The target is a thioredoxin family protein from Halomicrobium: MSVTLKDFYADWCGPCKTQDPILEELEEDWPDVDFEKVDVDEEQDVANEYQVRSLPTLVVENDDGVVERFVGVTQRDDLEEALQTAEA

The starting binder is a nanobody, numbered sequentially rather than by an antibody scheme: QVQLQESGGGLVQAGGSLRLSCAKSGRTSSPYYWGWFRQAPGKEREFVAAIIGSGDRTNYADSVKGRFTILRDKGMNTAYLQMNSLEPEDTAVYYCAAAVYTDNGLAVEFFWGQGTQVTVSS

In silico complex, binder last:
């Protein structure tokens, strides 16, 4: 399975800055996952497609579609569980 | 449900001024972020101005610095864009945006308006 974690964010989003270091550490341990940052001010079509209304929004998806969606600052353990599910 | 409604658009001569308003309705707390964006025909939407936080920190696109001013009414869920020295290049649909913290503070929820047309004639 090809796994992507989409991080929907904006530069003005305070909680997104709290989320950033969690994702940076996670990315180091999950090199086969595509960590994609989506700036909602620049990529509004993508944000609309995923119906993103809150930031940060984290979407774990694979070849079959969305596996799990998280709204707000999300801790590593929850993200890793979703990534493991997406790879299975 | 939160809604944003822009007003104040219209036709103006080059060198003139307009003031756009954006009113938020709904039962949520006051936005900590207001933004203005614009989209000219055939172009991507671009950032214009933002006002952030209780200290009212502002940012402007280089193309509008010194001509446009973003303001907000801290008591009334309203933001404004004062546009002076308008040029034909400012012709666009102008959209407002706003964001509020969720109750737990771990996210912000953001909203877009429907847009208002500004046309600057030569």
């Amino acid at each position: 399975m090809s796994v992507t974690l989409k991080d929907f964010y904006a530069d003005w989003c305070g909680p997104c800055k709290t989320q950033d270091p969690i994702l940076e550490e996670l990315e180091e341990d999950w090199p086969d996952v595509d960590f994609e940052k989506v700036d909602v001010d620049e990529e509004q079509d993508v944000a609309n497609e995923y119906q993103v209304r809150s930031l940060p929004t984290l979407v774990v998806e694979n070849d079959d579609g969305v596996v799990e969606r998280f709204v707000g600052v999300t801790q590593r353990d929850d993200l890793e569980e979703a990534l493991q599910t997406a790879e299975a | 449900q939160v809604q944003l409604q822009e007003s104040g658009g219209g036709l103006v001569q080059a060198g003139g001024s307009l003031r756009l308003s954006c009113a938020k309705s709904g039962r949520t707390s006051s936005p900590y972020y207001w933004g203005w964006f614009r989209q000219a025909p055939g172009k991507e939407r671009e950032f214009v101005a933002a006002i952030i936080g209780s200290g009212d920190r502002t940012n402007y696109a280089d193309s509008v610095k010194g001509r446009f001013t973003i303001l907000r009414d801290k008591g009334m869920n309203t933001a404004y864009l004062q546009m002076n020295s308008l040029e034909p290049e400012d012709t666009a649909v102008y959209y407002c945006a706003a964001a509020v913290y969720t109750d737990n503070g771990l996210a912000v929820e953001f909203f877009w308006g429907q847009g208002t047309q500004v046309t600057v004639s030569s």

The site spans target Trp12, Cys13 and Pro15, the loop from Val52 to Leu55, and Val73. The binder's CDR3 lies across these, making backbone hydrogen bonds to target Arg53, Leu55 and Val73. All three CDRs meet target Trp12, while the framework rests against target Asp41 and Gln44. Every structure here is computed, and every effect comes from comparing modelled interfaces, not from measurement.

What happens if binder Tyr33 goes to Asn, Gly105 to Arg, Glu109 to Asp and Phe110 to Gly? Tyr33 rests on target Trp12, Phe110 covers target residues 52 to 55, and the other two only graze the surface.

Prediction: Predicted affinity falls sharply, and no reliable binding arrangement emerges. Losing two aromatic rings is a plausible cause, though the four effects cannot be separated.

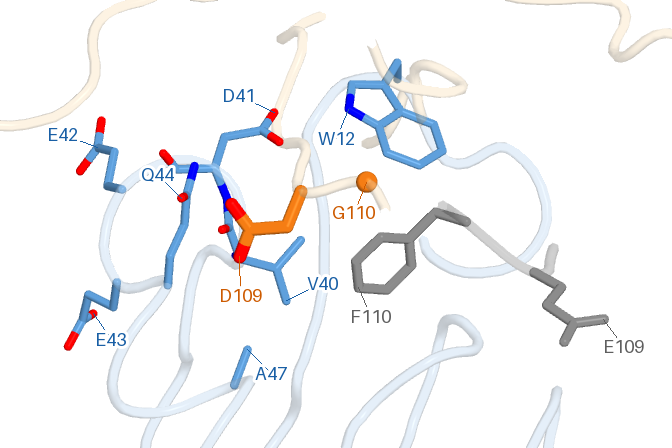
Phe110 to Gly and Glu109 to Asp, overlaid on the parent pose, with old side chains gray, new ones orange, and target residues including Trp12, Asp41 and Gln44 blue. In every panel, a dashed line is a polar contact in that particular model; only those that persist from model to model count as bonds in the text.

Binder Ala107 lightly touches target Pro15, Leu55, Pro56, Val71 and Gly72. What does Ala107 to Asn do?

Prediction: Predicted binding is reduced. The asparagine presses against target Gly72, but this enclosed, largely nonpolar spot probably suits a methyl group better than an amide.

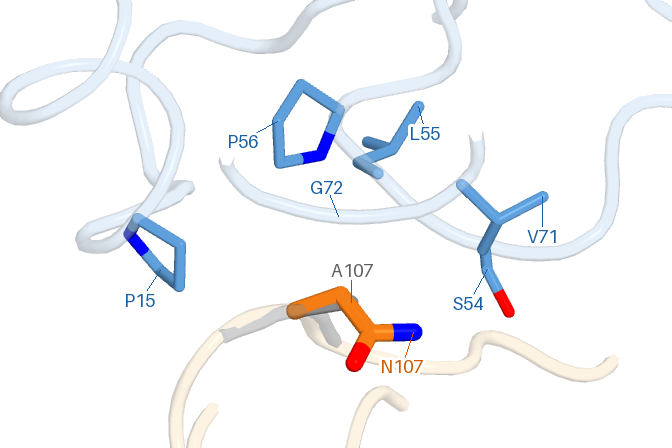
Ala107 to Asn among target Pro15, Leu55, Pro56 and Gly72.

How about Ala107 to Ser in that same niche, together with Tyr33 to Leu against target Trp12?

Prediction: The pair is predicted to weaken binding. Leu33 still meets the tryptophan and Ser107 makes only glancing contacts, so the contacts offer no clear explanation.

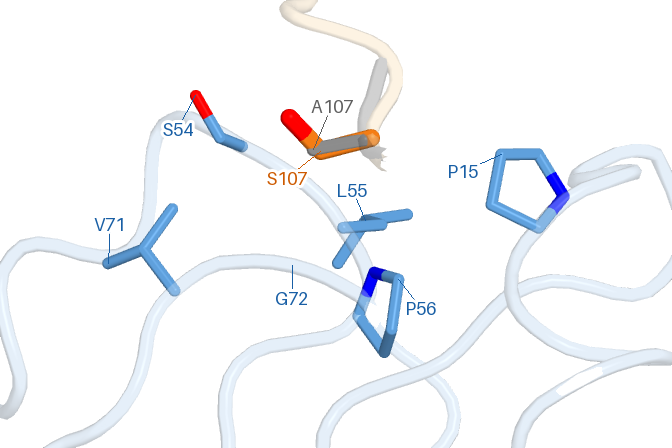
Ala107 to Ser near target Pro15, Ser54, Leu55 and Gly72.

Suppose the binder takes Tyr33 to Asp, Ala99 to Pro, Ala107 to Asp and Phe111 to Tyr. The first two positions touch target Trp12, Ala107 sits in its niche, and Phe111 has no consistent contact. What follows?

Prediction: Predicted binding is greatly reduced, leaving the nanobody's placement uncertain. Carboxylates beside nonpolar surfaces could be responsible, as could a proline at the base of CDR3.

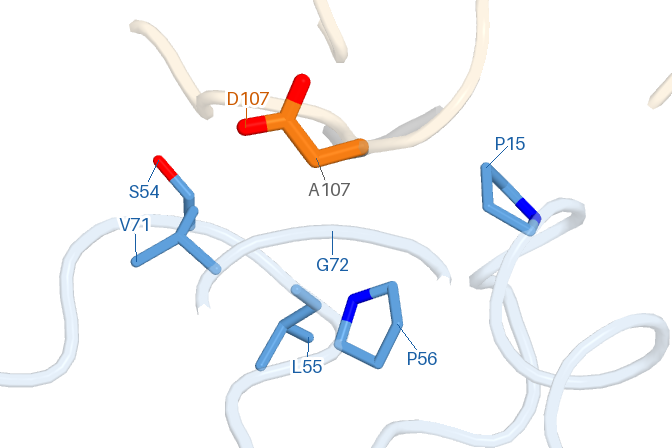
Ala107 to Asp with target Pro15, Leu55, Val71 and Gly72.

Binder Val108 nestles among target Trp12, Cys13, Pro15 and Leu55. What is the effect of Val108 to Asn?

Prediction: Predicted affinity falls steeply. The backbone hydrogen bond to target Leu55 survives, but packing against Cys13 and Leu55 disappears. Burying an amide means stripping away its water, a cost this hydrophobic patch probably cannot repay.

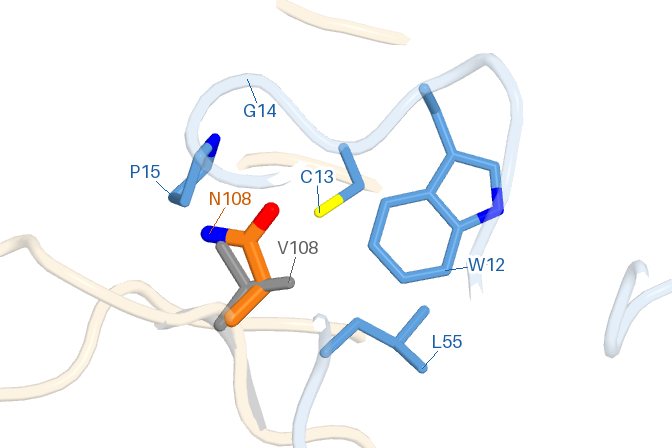
Val108 to Asn beside target Trp12, Cys13, Pro15 and Leu55.

What if that patch receives Val108 to Leu, while Phe110 to Leu replaces the ring lying along target residues 52 to 55?

Prediction: Predicted binding is improved, and this variant becomes the parent sequence. Leu108 contacts target Trp12, Cys13 and Pro15, Leu110 contacts target Trp12, Arg53 and Leu55, and both keep their backbone hydrogen bonds. Binder Phe37 also gains contact with target Gln44. The leucines may share the nonpolar space more comfortably, though neither can be credited alone.

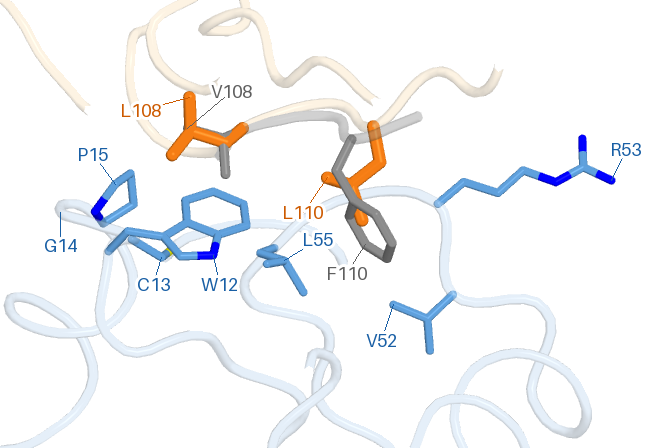
Val108 to Leu and Phe110 to Leu against target Trp12, Pro15, Arg53 and Leu55.

Binder Tyr101 lies against target Pro15. How does Tyr101 to Leu fare?

Prediction: Predicted affinity falls. Leucine still reaches the proline, but binder Leu110 loses contact with target Trp12. Aromatic faces stack well on proline rings, and a branched side chain may be a poorer substitute.

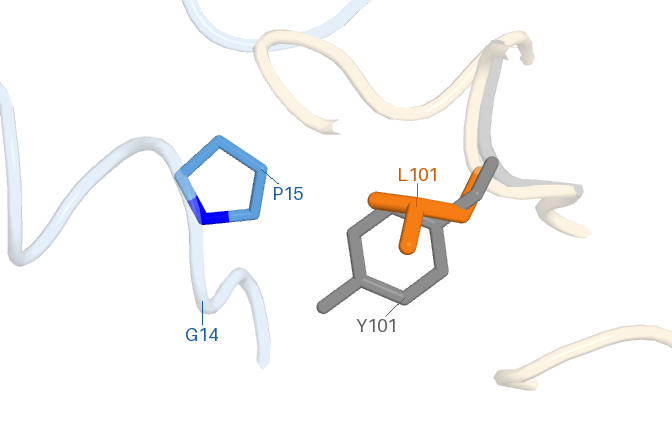
Tyr101 to Leu beside target Gly14 and Pro15.

Binder Leu106 touches target Val73 and shares a backbone hydrogen bond with it. What comes of Leu106 to Glu?

Prediction: Predicted binding is essentially unchanged, and the parent sequence keeps leucine. Glutamate preserves both interactions, suggesting that this position works mainly through its backbone.

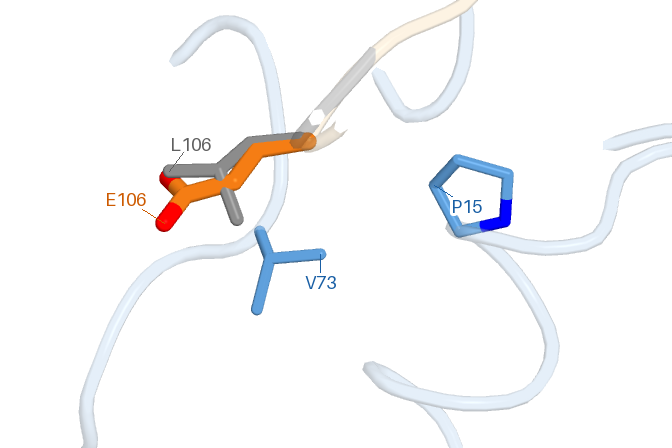
Leu106 to Glu near target Pro15 and Val73.

Back at target Trp12, where binder Tyr33 rests, what does Tyr33 to Arg do?

Prediction: Predicted affinity rises, and Arg33 joins the parent sequence. It keeps the tryptophan contact and adds a salt bridge to target Asp41, although binder Leu110 slips away from Trp12. Arginine probably suits the spot because it can lie along the ring while its charged tip reaches the carboxylate.

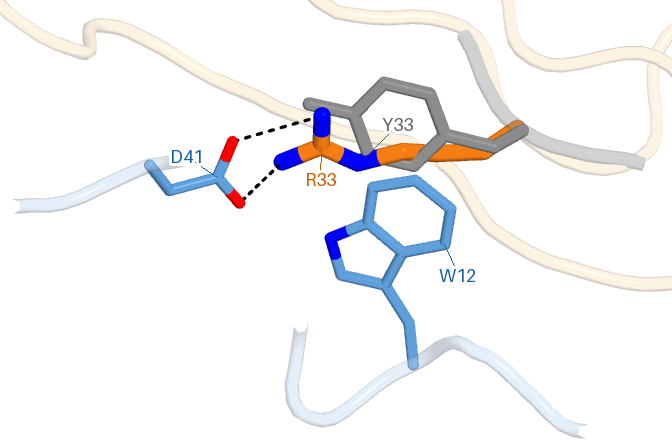
Tyr33 to Arg with target Trp12 and Asp41.

Binder Ala99 also touches target Trp12. What should we expect from Ala99 to Asp?

Prediction: This replacement is predicted to weaken binding greatly. Asp99 remains against the tryptophan, and binder Arg45 loses its hydrogen bond to target Gln44. The likely cost is a charge confined where a methyl group fitted.

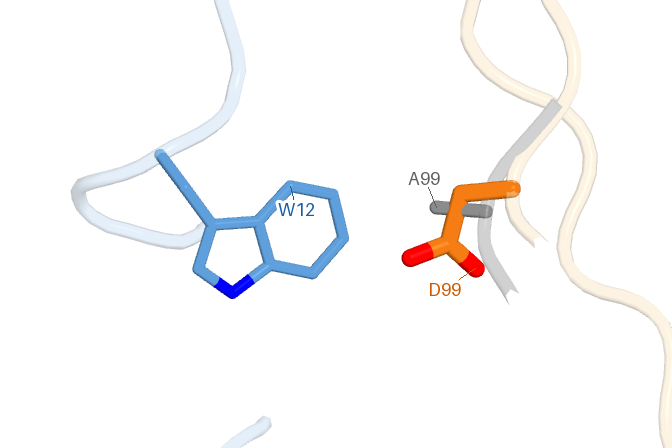
Ala99 to Asp beside target Trp12.

Now take binder Ile52 to Val, Ser54 to Pro, Val100 to Leu and Leu106 to Asn. Ile52 touches target Trp12, Leu106 holds target Val73, and the other two lack lasting contacts. Which way does this variant go?

Prediction: The set is predicted to strengthen binding, and all four enter the parent sequence. Binder Val52 and Asn106 keep their predecessors' contacts, while Pro54 and Leu100 gain no steady partner. The contacts do not explain the gain; a change in loop shape or rigidity is one possibility.

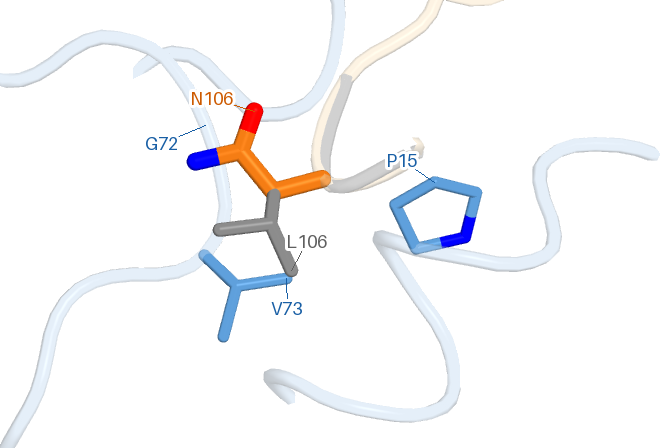
Leu106 to Asn near target Pro15, Gly72 and Val73.

Binder Arg33 spans target Trp12 and Asp41, and Glu109 brushes target Arg53 and Ser54. What do Arg33 to Lys and Glu109 to Ser do together?

Prediction: Predicted binding is much reduced. Ser109 gains a hydrogen bond to target Ser54, but Lys33 touches the tryptophan without forming the salt bridge. Binder Val52 leaves target Trp12, and binder Phe37 and Arg45 leave target Gln44. Lysine may lack the necessary reach, though its effect is not isolated.

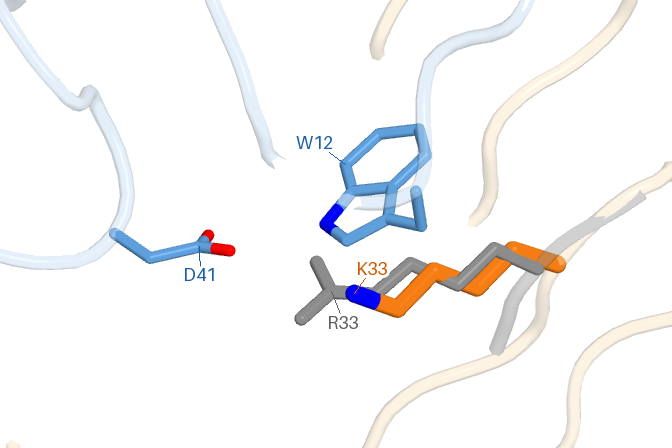
Arg33 to Lys with target Trp12 and Asp41.

What if Arg33 to Lys comes instead with binder Val52 to Met, Arg57 to Leu and Leu110 to Glu? Like Arg33, Val52 touches target Trp12; Arg57 has no regular partner, and Leu110 lies on target Arg53 and Leu55.

Prediction: Predicted affinity falls a long way. Lys33 and Met52 meet the tryptophan, but the salt bridge and the framework packing on target Gln44 are gone. Glu110 retains only its backbone hydrogen bond, so lost hydrophobic contact probably adds to the damage.

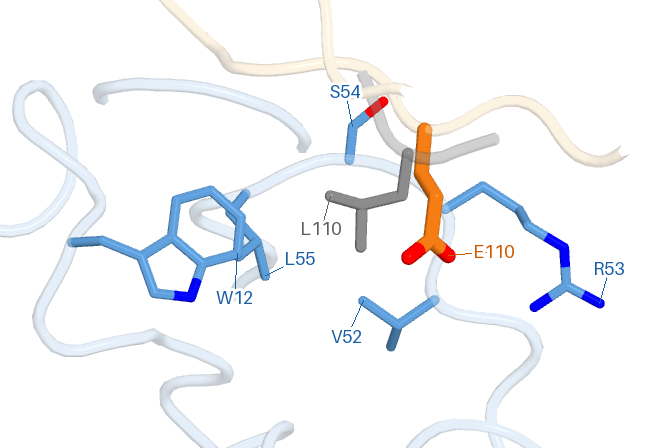
Leu110 to Glu near target Trp12, Arg53 and Leu55.

Consider Tyr101 to Phe, Asn106 to Thr, Ala107 to Gly and Glu109 to Phe, all in CDR3. Tyr101 meets target Pro15, Asn106 holds target Val73, and the others skim the loop around target Ser54. What is the result?

Prediction: Predicted binding is severely reduced, with no dependable model of the complex. Glycine might loosen the binding loop, but any of the four could contribute.

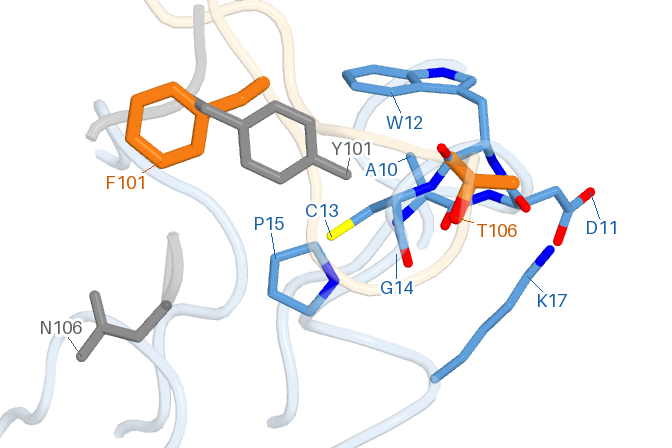
Asn106 to Thr and Tyr101 to Phe, overlaid on the parent pose, near target Trp12, Cys13 and Pro15.

Binder Gly105 and Ala107 both graze target Pro15, and Ala107 also brushes target Ser54, Leu55 and Gly72. How does the loop respond to Gly105 to Pro and Ala107 to Pro?

Prediction: There is a large fall in predicted affinity. Pro107 presses on target Ser54 and Val71, and binder Trp112 reaches target Gln44, but Pro105 has no stable contact and Asn106 loses its backbone hydrogen bond to target Val73. Prolines restrict backbone angles, and these two may turn the residue between them out of alignment.

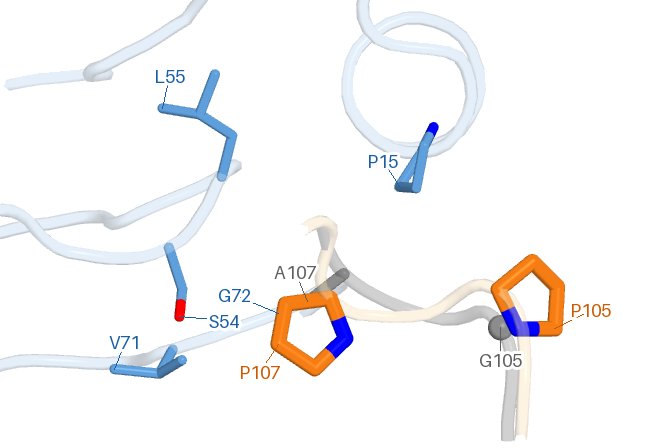
Ala107 to Pro and Gly105 to Pro near target Pro15, Ser54 and Val71.

With binder Asn106 on target Val73, and Leu110 on target Arg53 and Leu55, what do Asn106 to Leu and Leu110 to Arg bring?

Prediction: They are predicted to weaken binding markedly. Both backbone hydrogen bonds persist, and new salt bridges join binder Arg110 to target Asp41 and binder Glu109 to target Arg53. Position 110, however, loses its packing. Since earlier parent sequences carry Leu106, arginine is the likelier culprit, suggesting that ion pairs cannot replace nonpolar contact here.

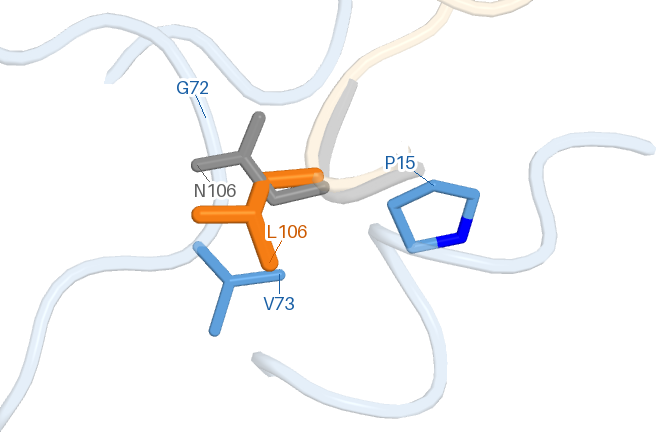
Asn106 to Leu near target Pro15, Gly72 and Val73.

What does Ala99 to Pro do on its own, where the binder's methyl group meets target Trp12?

Prediction: Predicted affinity falls drastically, and the nanobody cannot be placed with confidence. Proline adds a ring and removes a backbone hydrogen bond donor, which may distort the start of CDR3. Taken with the aspartate variant, this suggests a position closely fitted to alanine.

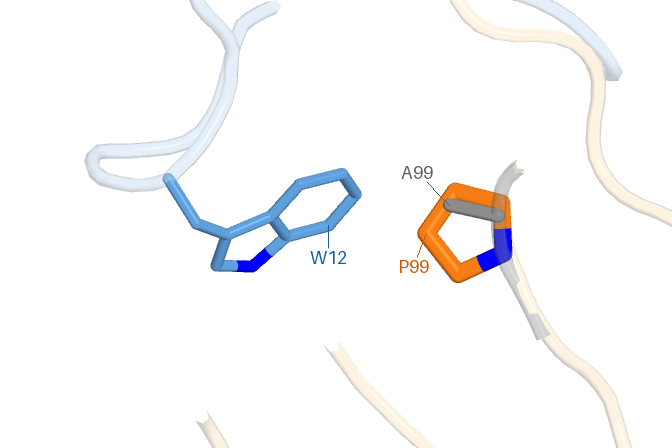
Ala99 to Pro beside target Trp12.

What about binder Tyr32 to Trp, Ala99 to Gln, Asn106 to Ala and Ala107 to Gly? Tyr32 grazes target Trp12, Ala99 rests on it, Asn106 holds target Val73, and Ala107 lightly touches its niche.

Prediction: Predicted binding is heavily reduced, and the modelled arrangement is too uncertain to read. Glutamine crowding the tryptophan would fit the other results at position 99, but this remains an inference.

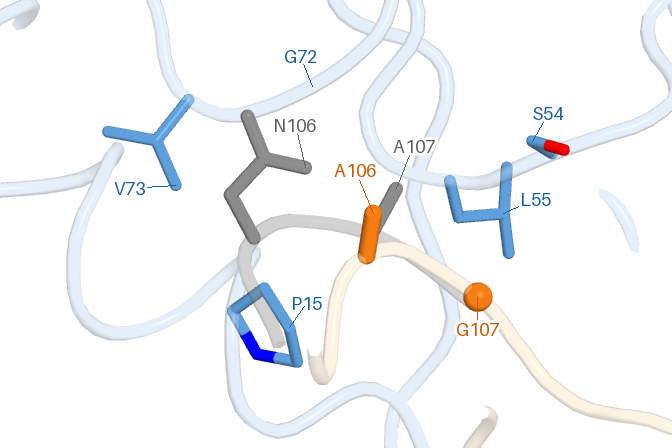
Asn106 to Ala and Ala107 to Gly near target Pro15, Leu55, Gly72 and Val73.

The best design carries Tyr33 to Arg, Ile52 to Val, Ser54 to Pro, Val100 to Leu, Leu106 to Asn, Val108 to Leu and Phe110 to Leu. Its interface is confidently modelled, and its predicted binding is far better than at the start. Its sequence is: QVQLQESGGGLVQAGGSLRLSCAKSGRTSSPYRWGWFRQAPGKEREFVAAIVGPGDRTNYADSVKGRFTILRDKGMNTAYLQMNSLEPEDTAVYYCAAALYTDNGNALELFWGQGTQVTVSS

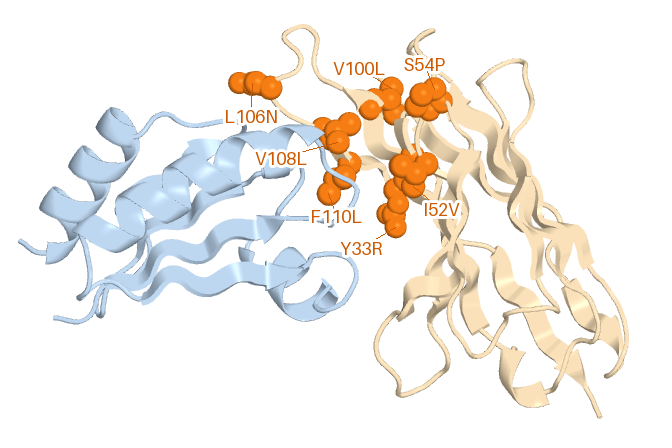
The whole final complex, with the target pale blue, the binder pale orange and side chains that differ from the start as orange spheres.

What, then, does this target want from a binder? The predictions favor a CDR3 whose backbone at positions 106, 108 and 110 hydrogen bonds to target Val73, Leu55 and Arg53, respectively. Binder positions 108 and 110 do best with hydrophobic side chains, a pair of leucines among those tried, while 106 accepts varied chemistry. Tyrosine is favored at binder position 101, against target Pro15, and alanine at 99 and 107. Around target Trp12, the predictions favor a branched nonpolar residue at binder position 52 and arginine at 33, where one side chain both covers the ring and pairs with target Asp41. Binder Phe37 and Arg45 complete the interface against target Gln44.

The predictions argue against polar or charged residues at binder positions 108 and 110, aspartate or proline at 99, and a pair of prolines flanking 106. An added salt bridge or hydrogen bond accompanies better predicted binding only where the replaced position keeps its packing and the surrounding interface stays largely intact.